User: The target is small ribosomal subunit protein uS11 from Candidatus Dojkabacteria, and the binder is a nanobody.

Target sequence: MATIKKTKVKKSVSSGIVTVQATFNNTLISITDTEGALLAQGSPPVVGFKGAKRSTAFAATKAAQEVAERAIKKYGLKEVKVVVKGPGAGRNAAVKGLDSAGLKITTLIDRTPIPHNGCRSRKAPRK

Starting nanobody: EVQLVESGGGLVQAGGSLRLSCVASGIISDLLSMAWYRQPPGNERDWVATIWEDLTFYADSVKGRFTVSRDNAKNTLYLQMNSLEPEDTATYYCWDATRRIWGQGTLVTVSS

Predicted starting complex, target first:
Amino acid sequence: MATIKKTKVKKSVSSGIVTVQATFNNTLISITDTEGALLAQGSPPVVGFKGAKRSTAFAATKAAQEVAERAIKKYGLKEVKVVVKGPGAGRNAAVKGLDSAGLKITTLIDRTPIPHNGCRSRKAPRK
Amino acid sequence: EVQLVESGGGLVQAGGSLRLSCVASGIISDLLSMAWYRQPPGNERDWVATIWEDLTFYADSVKGRFTVSRDNAKNTLYLQMNSLEPEDTATYYCWDATRRIWGQGTLVTVSS
Repeated sequence: MATIKKTKVKKSVSSGIVTVQATFNNTLISITDTEGALLAQGSPPVVGFKGAKRSTAFAATKAAQEVAERAIKKYGLKEVKVVVKGPGAGRNAAVKGLDSAGLKITTLIDRTPIPHNGCRSRKAPRK
Repeated sequence: EVQLVESGGGLVQAGGSLRLSCVASGIISDLLSMAWYRQPPGNERDWVATIWEDLTFYADSVKGRFTVSRDNAKNTLYLQMNSLEPEDTATYYCWDATRRIWGQGTLVTVSS
């Protein structure tokens, strides 16, 4: 039986960026290196949550823990900047999951898209 | 333009406590990501603690001893430092990550 160590990293990444996209339906967690190359991605369905449970805080925490553990084990990831997007219930829960998995969270940035009101066609005014 | 001014540093014996303050000249809020960093003599600036909304995160070396907090009504970020050790000797900096603004630092010296 051959010892398989090749997935143990042609690449060591100690610092990365985690993007947490929290919609009302789901929470997507992506981890990249500082140049944007994807290291790991996860979401509640990947860890077995289905239907309405995919949007819960608990599901987001478990998904974030799983993704972070994979990135730590495979790349030696230690510290992250966290970019959060969207208003979903899993936003802060995912960040707590990253912390509980052992990542050092040095910066949090909220980049939730805010629709620009002046750029859209107007519907008829209400009376 | 916002400026950050740290205070509360000084000389303290090992095992002692200090409370650092960082007063902002503009409004701070729960929406800002703010942090404390420290630079030991002759070393790089190291992350200490982060606060964003009600969430706080700490470097392993300070967990259980340091507490970050803020008072938005006073535009002030705090770092409560307990059970200080000589290895905590450093210049402590306040960092507003959202606006990308550093304070000028306050020196903490922990003697044995």

How does this design sit on the target?

Model: It spans a helix and a nearby strand. The structures and binding changes here are all a prediction model's estimates, not measurements. Numbering is sequential along each chain rather than by an antibody scheme.

On the helix side, the binder's CDR2 supplies E53, which forms a salt bridge with target R91 and a hydrogen bond with N92, and L55, which rests on target N92, V95 and K96. Two CDR2 aromatics reach between helix and sheet: W52 lies against target V84, R91 and L108, and F57 against target V95, D99, I105 and L108.

On the strand, binder S33 in CDR1 touches target L108 and hydrogen-bonds to its backbone. Binder T50 in CDR2 bonds to the backbone of target loop residues I105 and T106, while framework W47 covers target K104 to T106.

User: What happens when the binder takes T50N and E53Y?

Model: Predicted affinity is far lower than for the starting design, which is the current lead. Asparagine changes the group that bonds to the target loop, and tyrosine removes the charge paired with target R91. The mutant has no reliable placement, and neither mutation can be singled out.

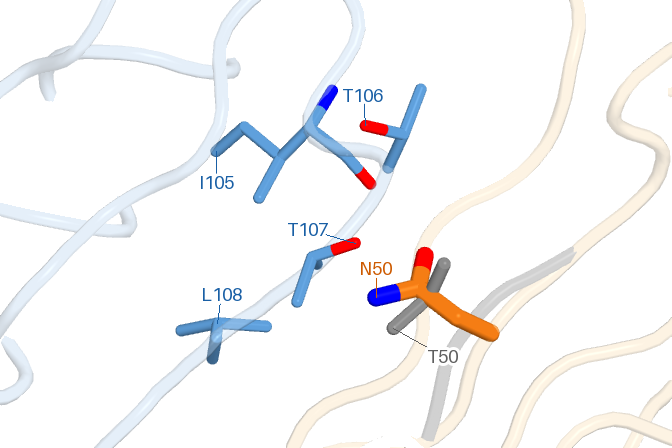
T50N overlaid on the earlier pose near target I105 to L108, with the old side chain gray, the new one orange and target residues blue. Here and below, any dashes link polar atoms that lie close in one sampled model; only those that persist from model to model count as bonds in the text.

User: And T50S alone?

Model: It is a much poorer predicted binder. Serine keeps a hydroxyl for the backbone of target I105 and T106 but lacks threonine's methyl. That methyl may rest against T106 or orient the hydroxyl, though the new pose is too uncertain to tell.

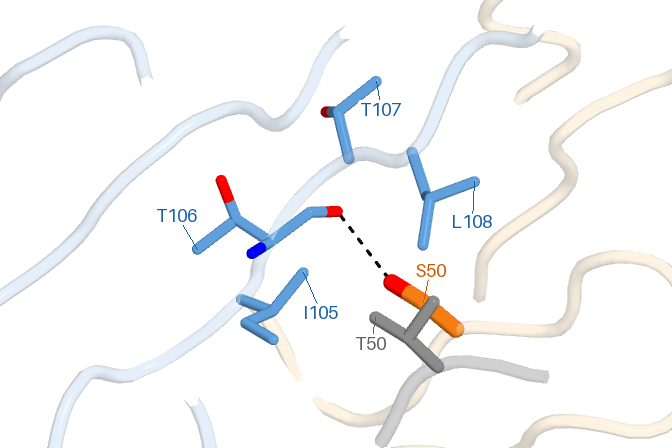
T50S beside target I105, T106, T107 and L108.

User: What about A97S in CDR3?

Model: Predicted affinity is lower. The alanine only grazes target T107, and the serine cannot be placed with confidence, so the contacts don't explain the drop.

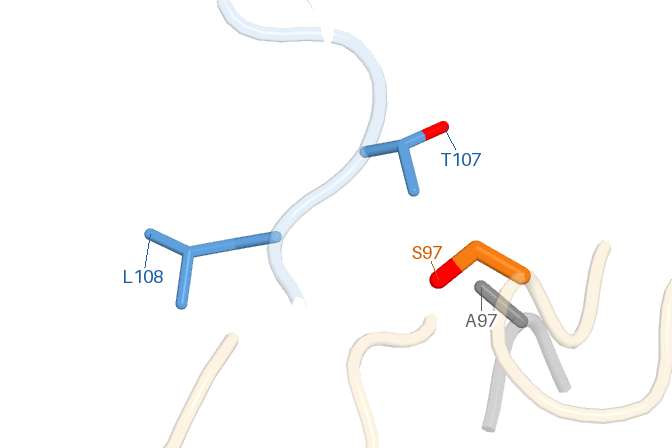
A97S near target T107 and L108.

User: How does A97H compare with the current lead?

Model: It is far less likely to bind, by the model. Histidine puts a polar ring where a methyl just reaches target T107. Space beside the strand may be limited, but no dependable pose confirms that.

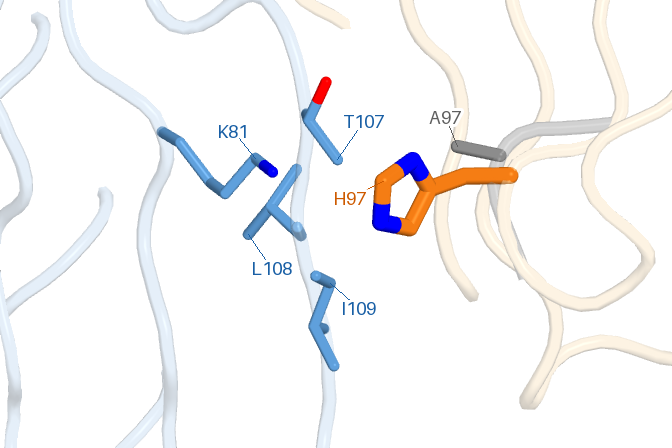
A97H laid onto the earlier pose, with target K81, T107, L108 and I109.

User: What does E53W do?

Model: It is predicted to be very harmful. Glutamate suits the positive R91 and polar N92 of the target helix, whereas tryptophan is bulky and cannot form a salt bridge. Its contacts are unresolved, so either lost charge or added size could be responsible.

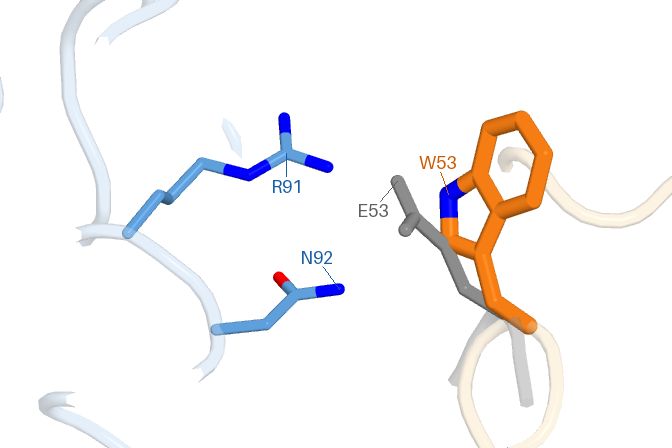
E53W overlaid on the earlier pose beside target R91 and N92.

User: And S33R?

Model: Predicted affinity is much lower, with no clear docking position. Serine's short side chain lets the binder lie close against target L108 and bond to its backbone. A long, charged arginine plausibly fits poorly there.

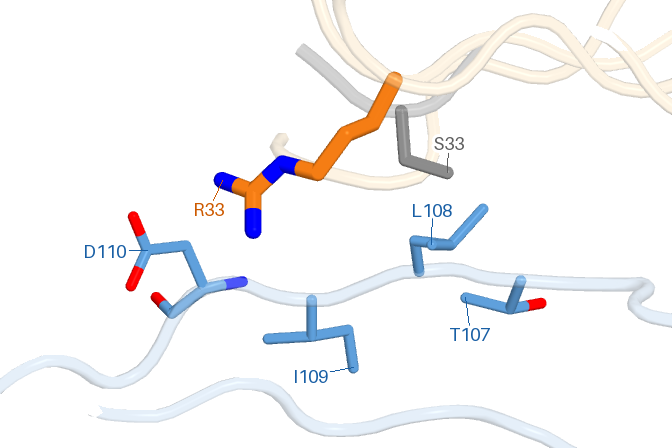
S33R on the earlier pose, along target T107 to D110.

User: How does L55A fare?

Model: This mutant is a far poorer predicted binder. Leucine covers N92, V95 and K96 on the target helix, where valine and the carbon stem of lysine offer a nonpolar surface. Alanine is probably too short to cover it, although its placement is uncertain.

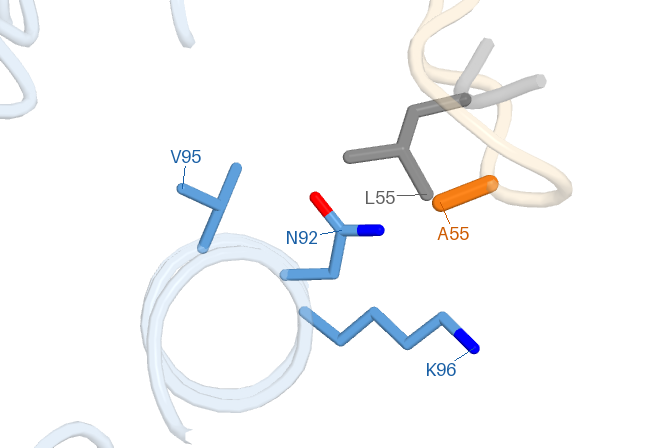
L55A beside target N92, V95 and K96.

User: What about S33L with F57P?

Model: The pair is predicted to be very harmful. Leucine removes the hydroxyl next to target L108. Proline removes the ring spanning target V95, D99, I105 and L108, and may distort the binder's backbone. No trustworthy complex emerges, and either mutation could be the cause.

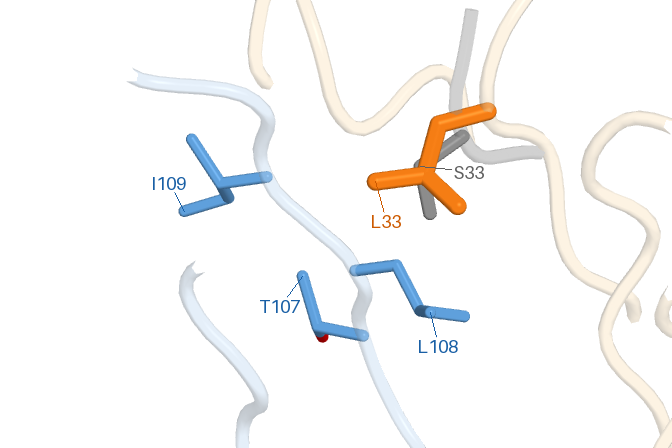
S33L overlaid on the earlier pose near target T107, L108 and I109.

User: And W52F with L55F?

Model: By the model, binding is much less likely. The ring against target V84, R91 and L108 shrinks, while the side chain on target N92, V95 and K96 grows. Both stay hydrophobic, which suggests that shape matters, but the new contacts and each mutation's share are unknown.

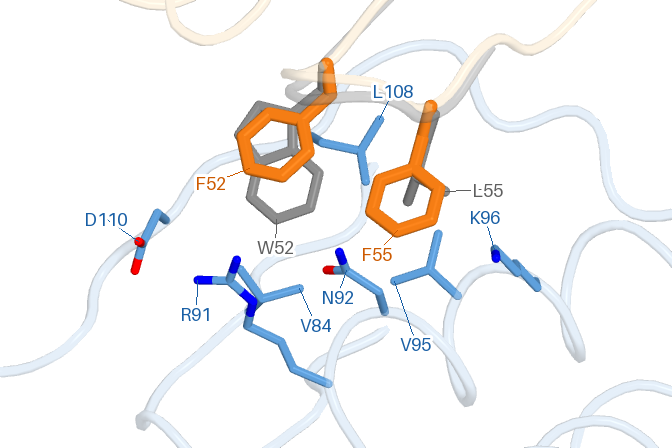
W52F and L55F on the earlier pose, among target V84, R91, N92, V95, K96 and L108.

User: What comes of T50Y and F57Y?

Model: Predicted affinity is far lower. One tyrosine replaces a compact residue bonded to the target loop, and the other adds a hydroxyl to a ring beside target V95, I105 and L108. Crowding or a buried polar group could contribute, though the model settles on no firm arrangement.

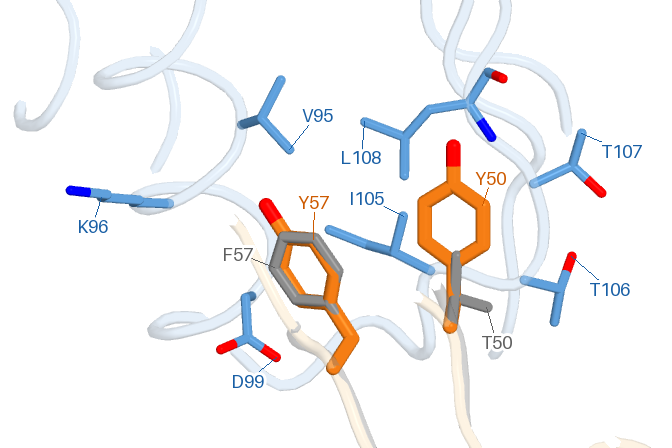
T50Y and F57Y laid onto the earlier pose near target V95, D99 and I105 to L108.

User: How about S33Y and T50A?

Model: They make a much poorer predicted binder, with an uncertain pose. Both original residues are small and hydrogen-bond to the target backbone, at L108 and at I105 and T106. Tyrosine carries its hydroxyl much farther out and alanine has none, so both attachments may suffer.

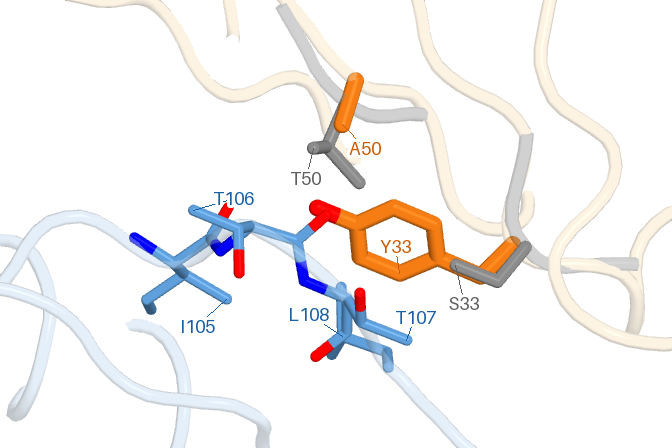
S33Y and T50A overlaid on the earlier pose along target I105 to L108.

User: What do E53D and A97V do together?

Model: They are predicted to be very harmful. Aspartate keeps the negative charge but has less reach toward target R91 and N92, while valine adds bulk near target T107. With two mutations and no reliable structure, this doesn't establish that glutamate's length is essential.

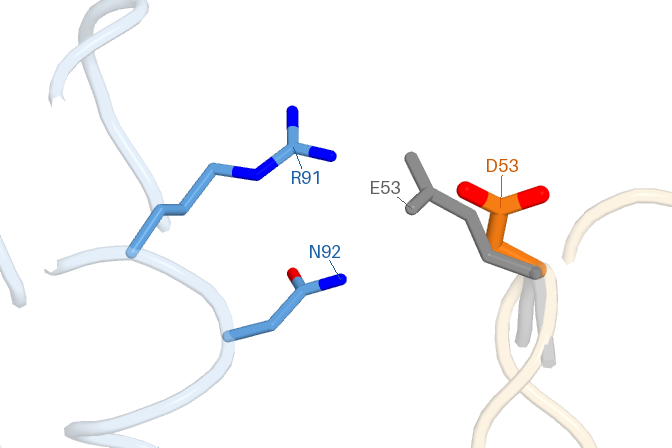
E53D on the earlier pose beside target R91 and N92.

User: And S33G?

Model: The mutant is far less likely to bind, by the model. Glycine gives up the side chain against target L108 and loosens the binder's backbone. Its contacts are unclear, but since both glycine and arginine fare badly, serine seems to offer something beyond smallness, perhaps its hydroxyl.

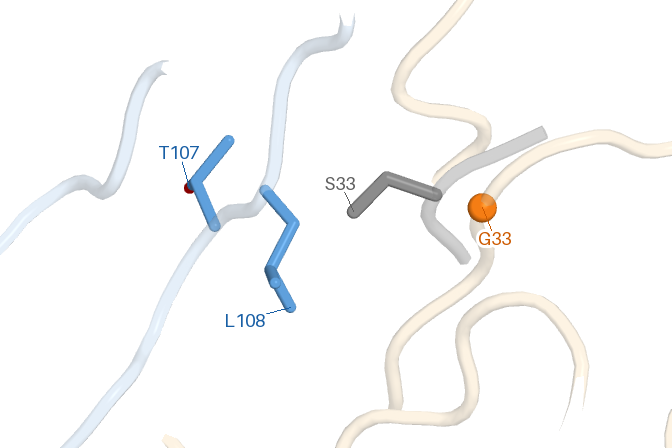
S33G laid onto the earlier pose near target T107 and L108.

User: What is the effect of L55D?

Model: Predicted affinity is much lower. Aspartate could in principle pair with target K96, but no convincing pose supports that. Like alanine, it lacks leucine's nonpolar bulk over target V95, which may explain both results.

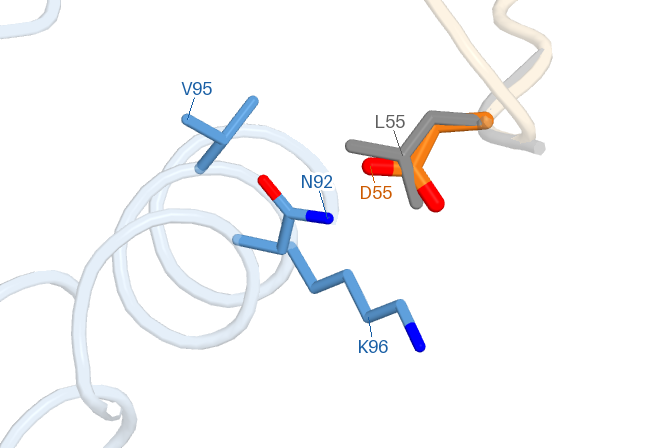
L55D overlaid on the earlier pose, with target N92, V95 and K96.

User: What about S33A with E53A?

Model: This is a far poorer predicted binder, and its position is unresolved. The alanines remove the hydroxyl beside target L108 and the carboxylate that engages target R91 and N92. Lost polar contacts are a likely reason, though the two effects can't be separated.

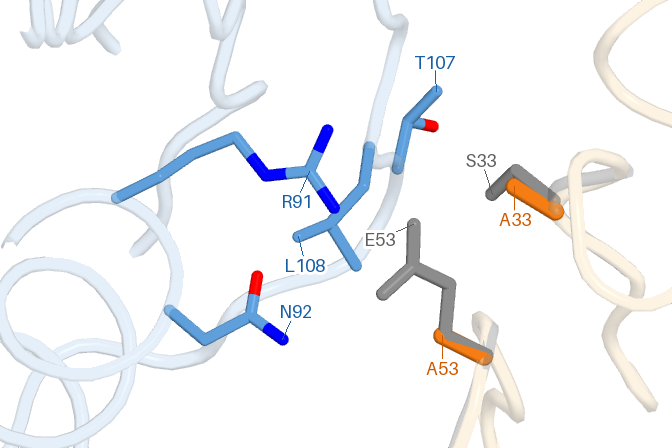
S33A and E53A on the earlier pose near target R91, N92, T107 and L108.

User: And L55F with F57M?

Model: The combination is predicted to be very harmful. A rigid ring replaces leucine on the target helix, and a flexible chain replaces the ring between target V95 and I105. The new packing is uncertain, but being hydrophobic again appears insufficient.

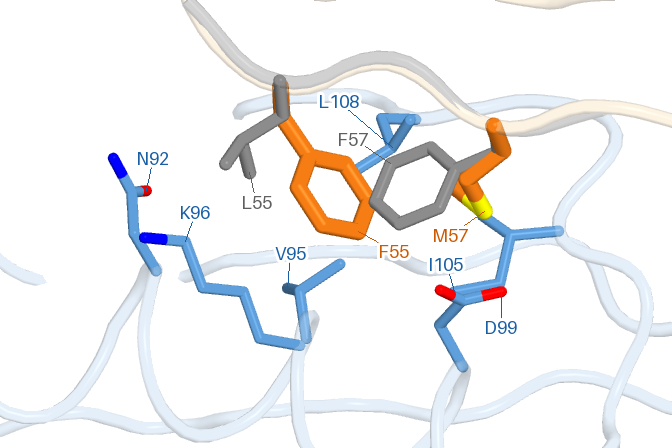
L55F and F57M laid onto the earlier pose among target N92, V95, K96, D99, I105 and L108.

User: What happens with L31N and L32E in CDR1?

Model: Predicted affinity is higher, and this mutant becomes the current lead. Neither leucine has a consistent contact with the target. Now binder N31 forms a backbone-to-backbone hydrogen bond with target D110, and binder E32 brushes target L108. Because that bond uses main-chain atoms, the gain may come from CDR1 settling along the strand. Neither mutation can take the credit alone.

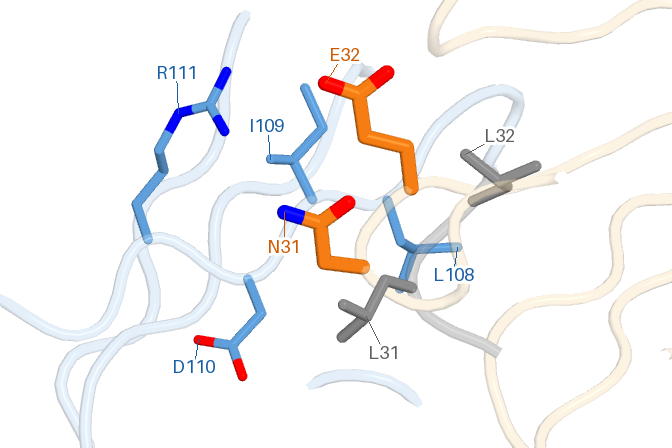
L31N and L32E near target L108 to R111, with the old binder laid onto the new pose.

User: What does E53I do on that background?

Model: It makes a much poorer predicted binder, so E53 stays. In the current lead, glutamate forms its salt bridge with target R91 but also sits near the negative target D110. Isoleucine removes both the attraction and the possible repulsion, and hardly reaches target R91 and N92. Binder T50 also loses its packing against target T106, as does binder F57 against target L108. The salt bridge therefore seems to help seat the wider interface.

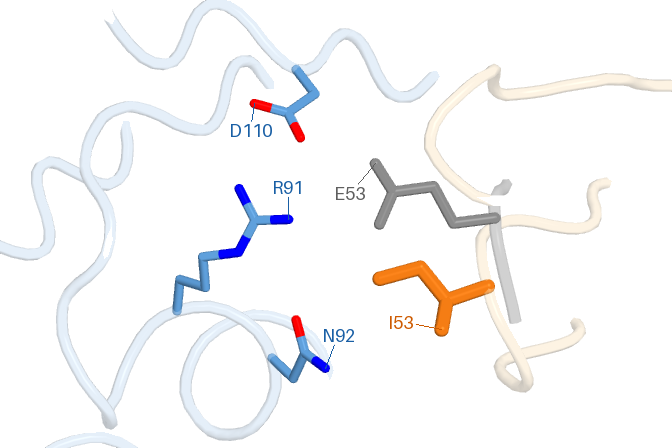
E53I beside target R91, N92 and D110.

User: And E32N?

Model: Predicted affinity is far higher, making this the current lead, with N31 retained. Where glutamate only skims target L108, asparagine lies against target I109 and hydrogen-bonds to the backbone of D110. A short, neutral amide is well suited to exposed backbone groups. Dropping a negative charge near target D110 may also help.

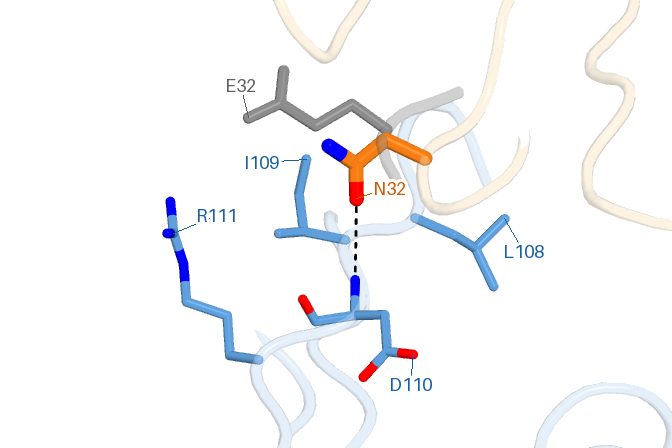
E32N alongside target L108, I109, D110 and R111.

User: Which design is best overall?

Model: It is the starting nanobody with L31N and L32N, a far better predicted binder than the original, with a confidently modelled interface.

Final sequence: EVQLVESGGGLVQAGGSLRLSCVASGIISDNNSMAWYRQPPGNERDWVATIWEDLTFYADSVKGRFTVSRDNAKNTLYLQMNSLEPEDTATYYCWDATRRIWGQGTLVTVSS

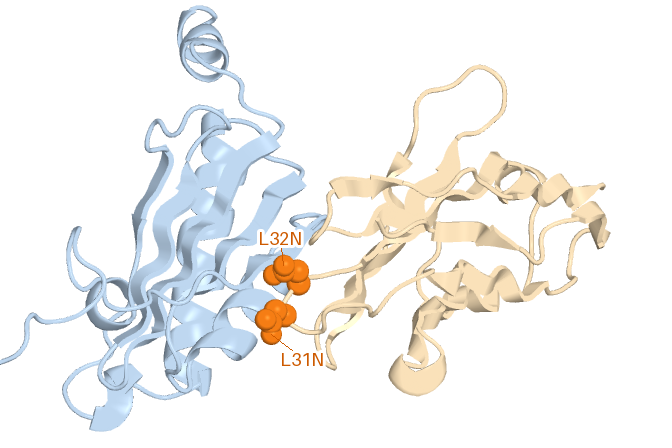
The whole final complex, with the target pale blue, the binder pale orange and the L31N and L32N side chains as orange spheres.

User: What does this target want from a binder?

Model: The predictions favor compact polar residues that hydrogen-bond to its backbone: binder N32 at target D110, binder S33 at target L108, and binder T50 at target I105 and T106. Asparagine is strongly preferred to glutamate at binder position 32. The role of binder N31 is less certain, since it is never tested alone and has no steady contact in the final complex.

At the helix, they favor binder E53 opposite target R91 and N92, with the leucine of binder L55 against target N92 and K96. The aromatics W52 and F57 of the binder cover the nonpolar patch around target V84, V95 and L108, while binder W47 covers the loop. The case for these three rests mostly on contacts, as W52 and F57 change only in double mutants and W47 never changes.

The predictions disfavor trading binder E53 for a hydrophobic residue, putting alanine or aspartate at L55, replacing S33 with glycine or arginine, removing even the methyl of T50, and giving A97 a larger, more polar side chain. They favor keeping that core intact and extending CDR1's hydrogen bonding along the target strand.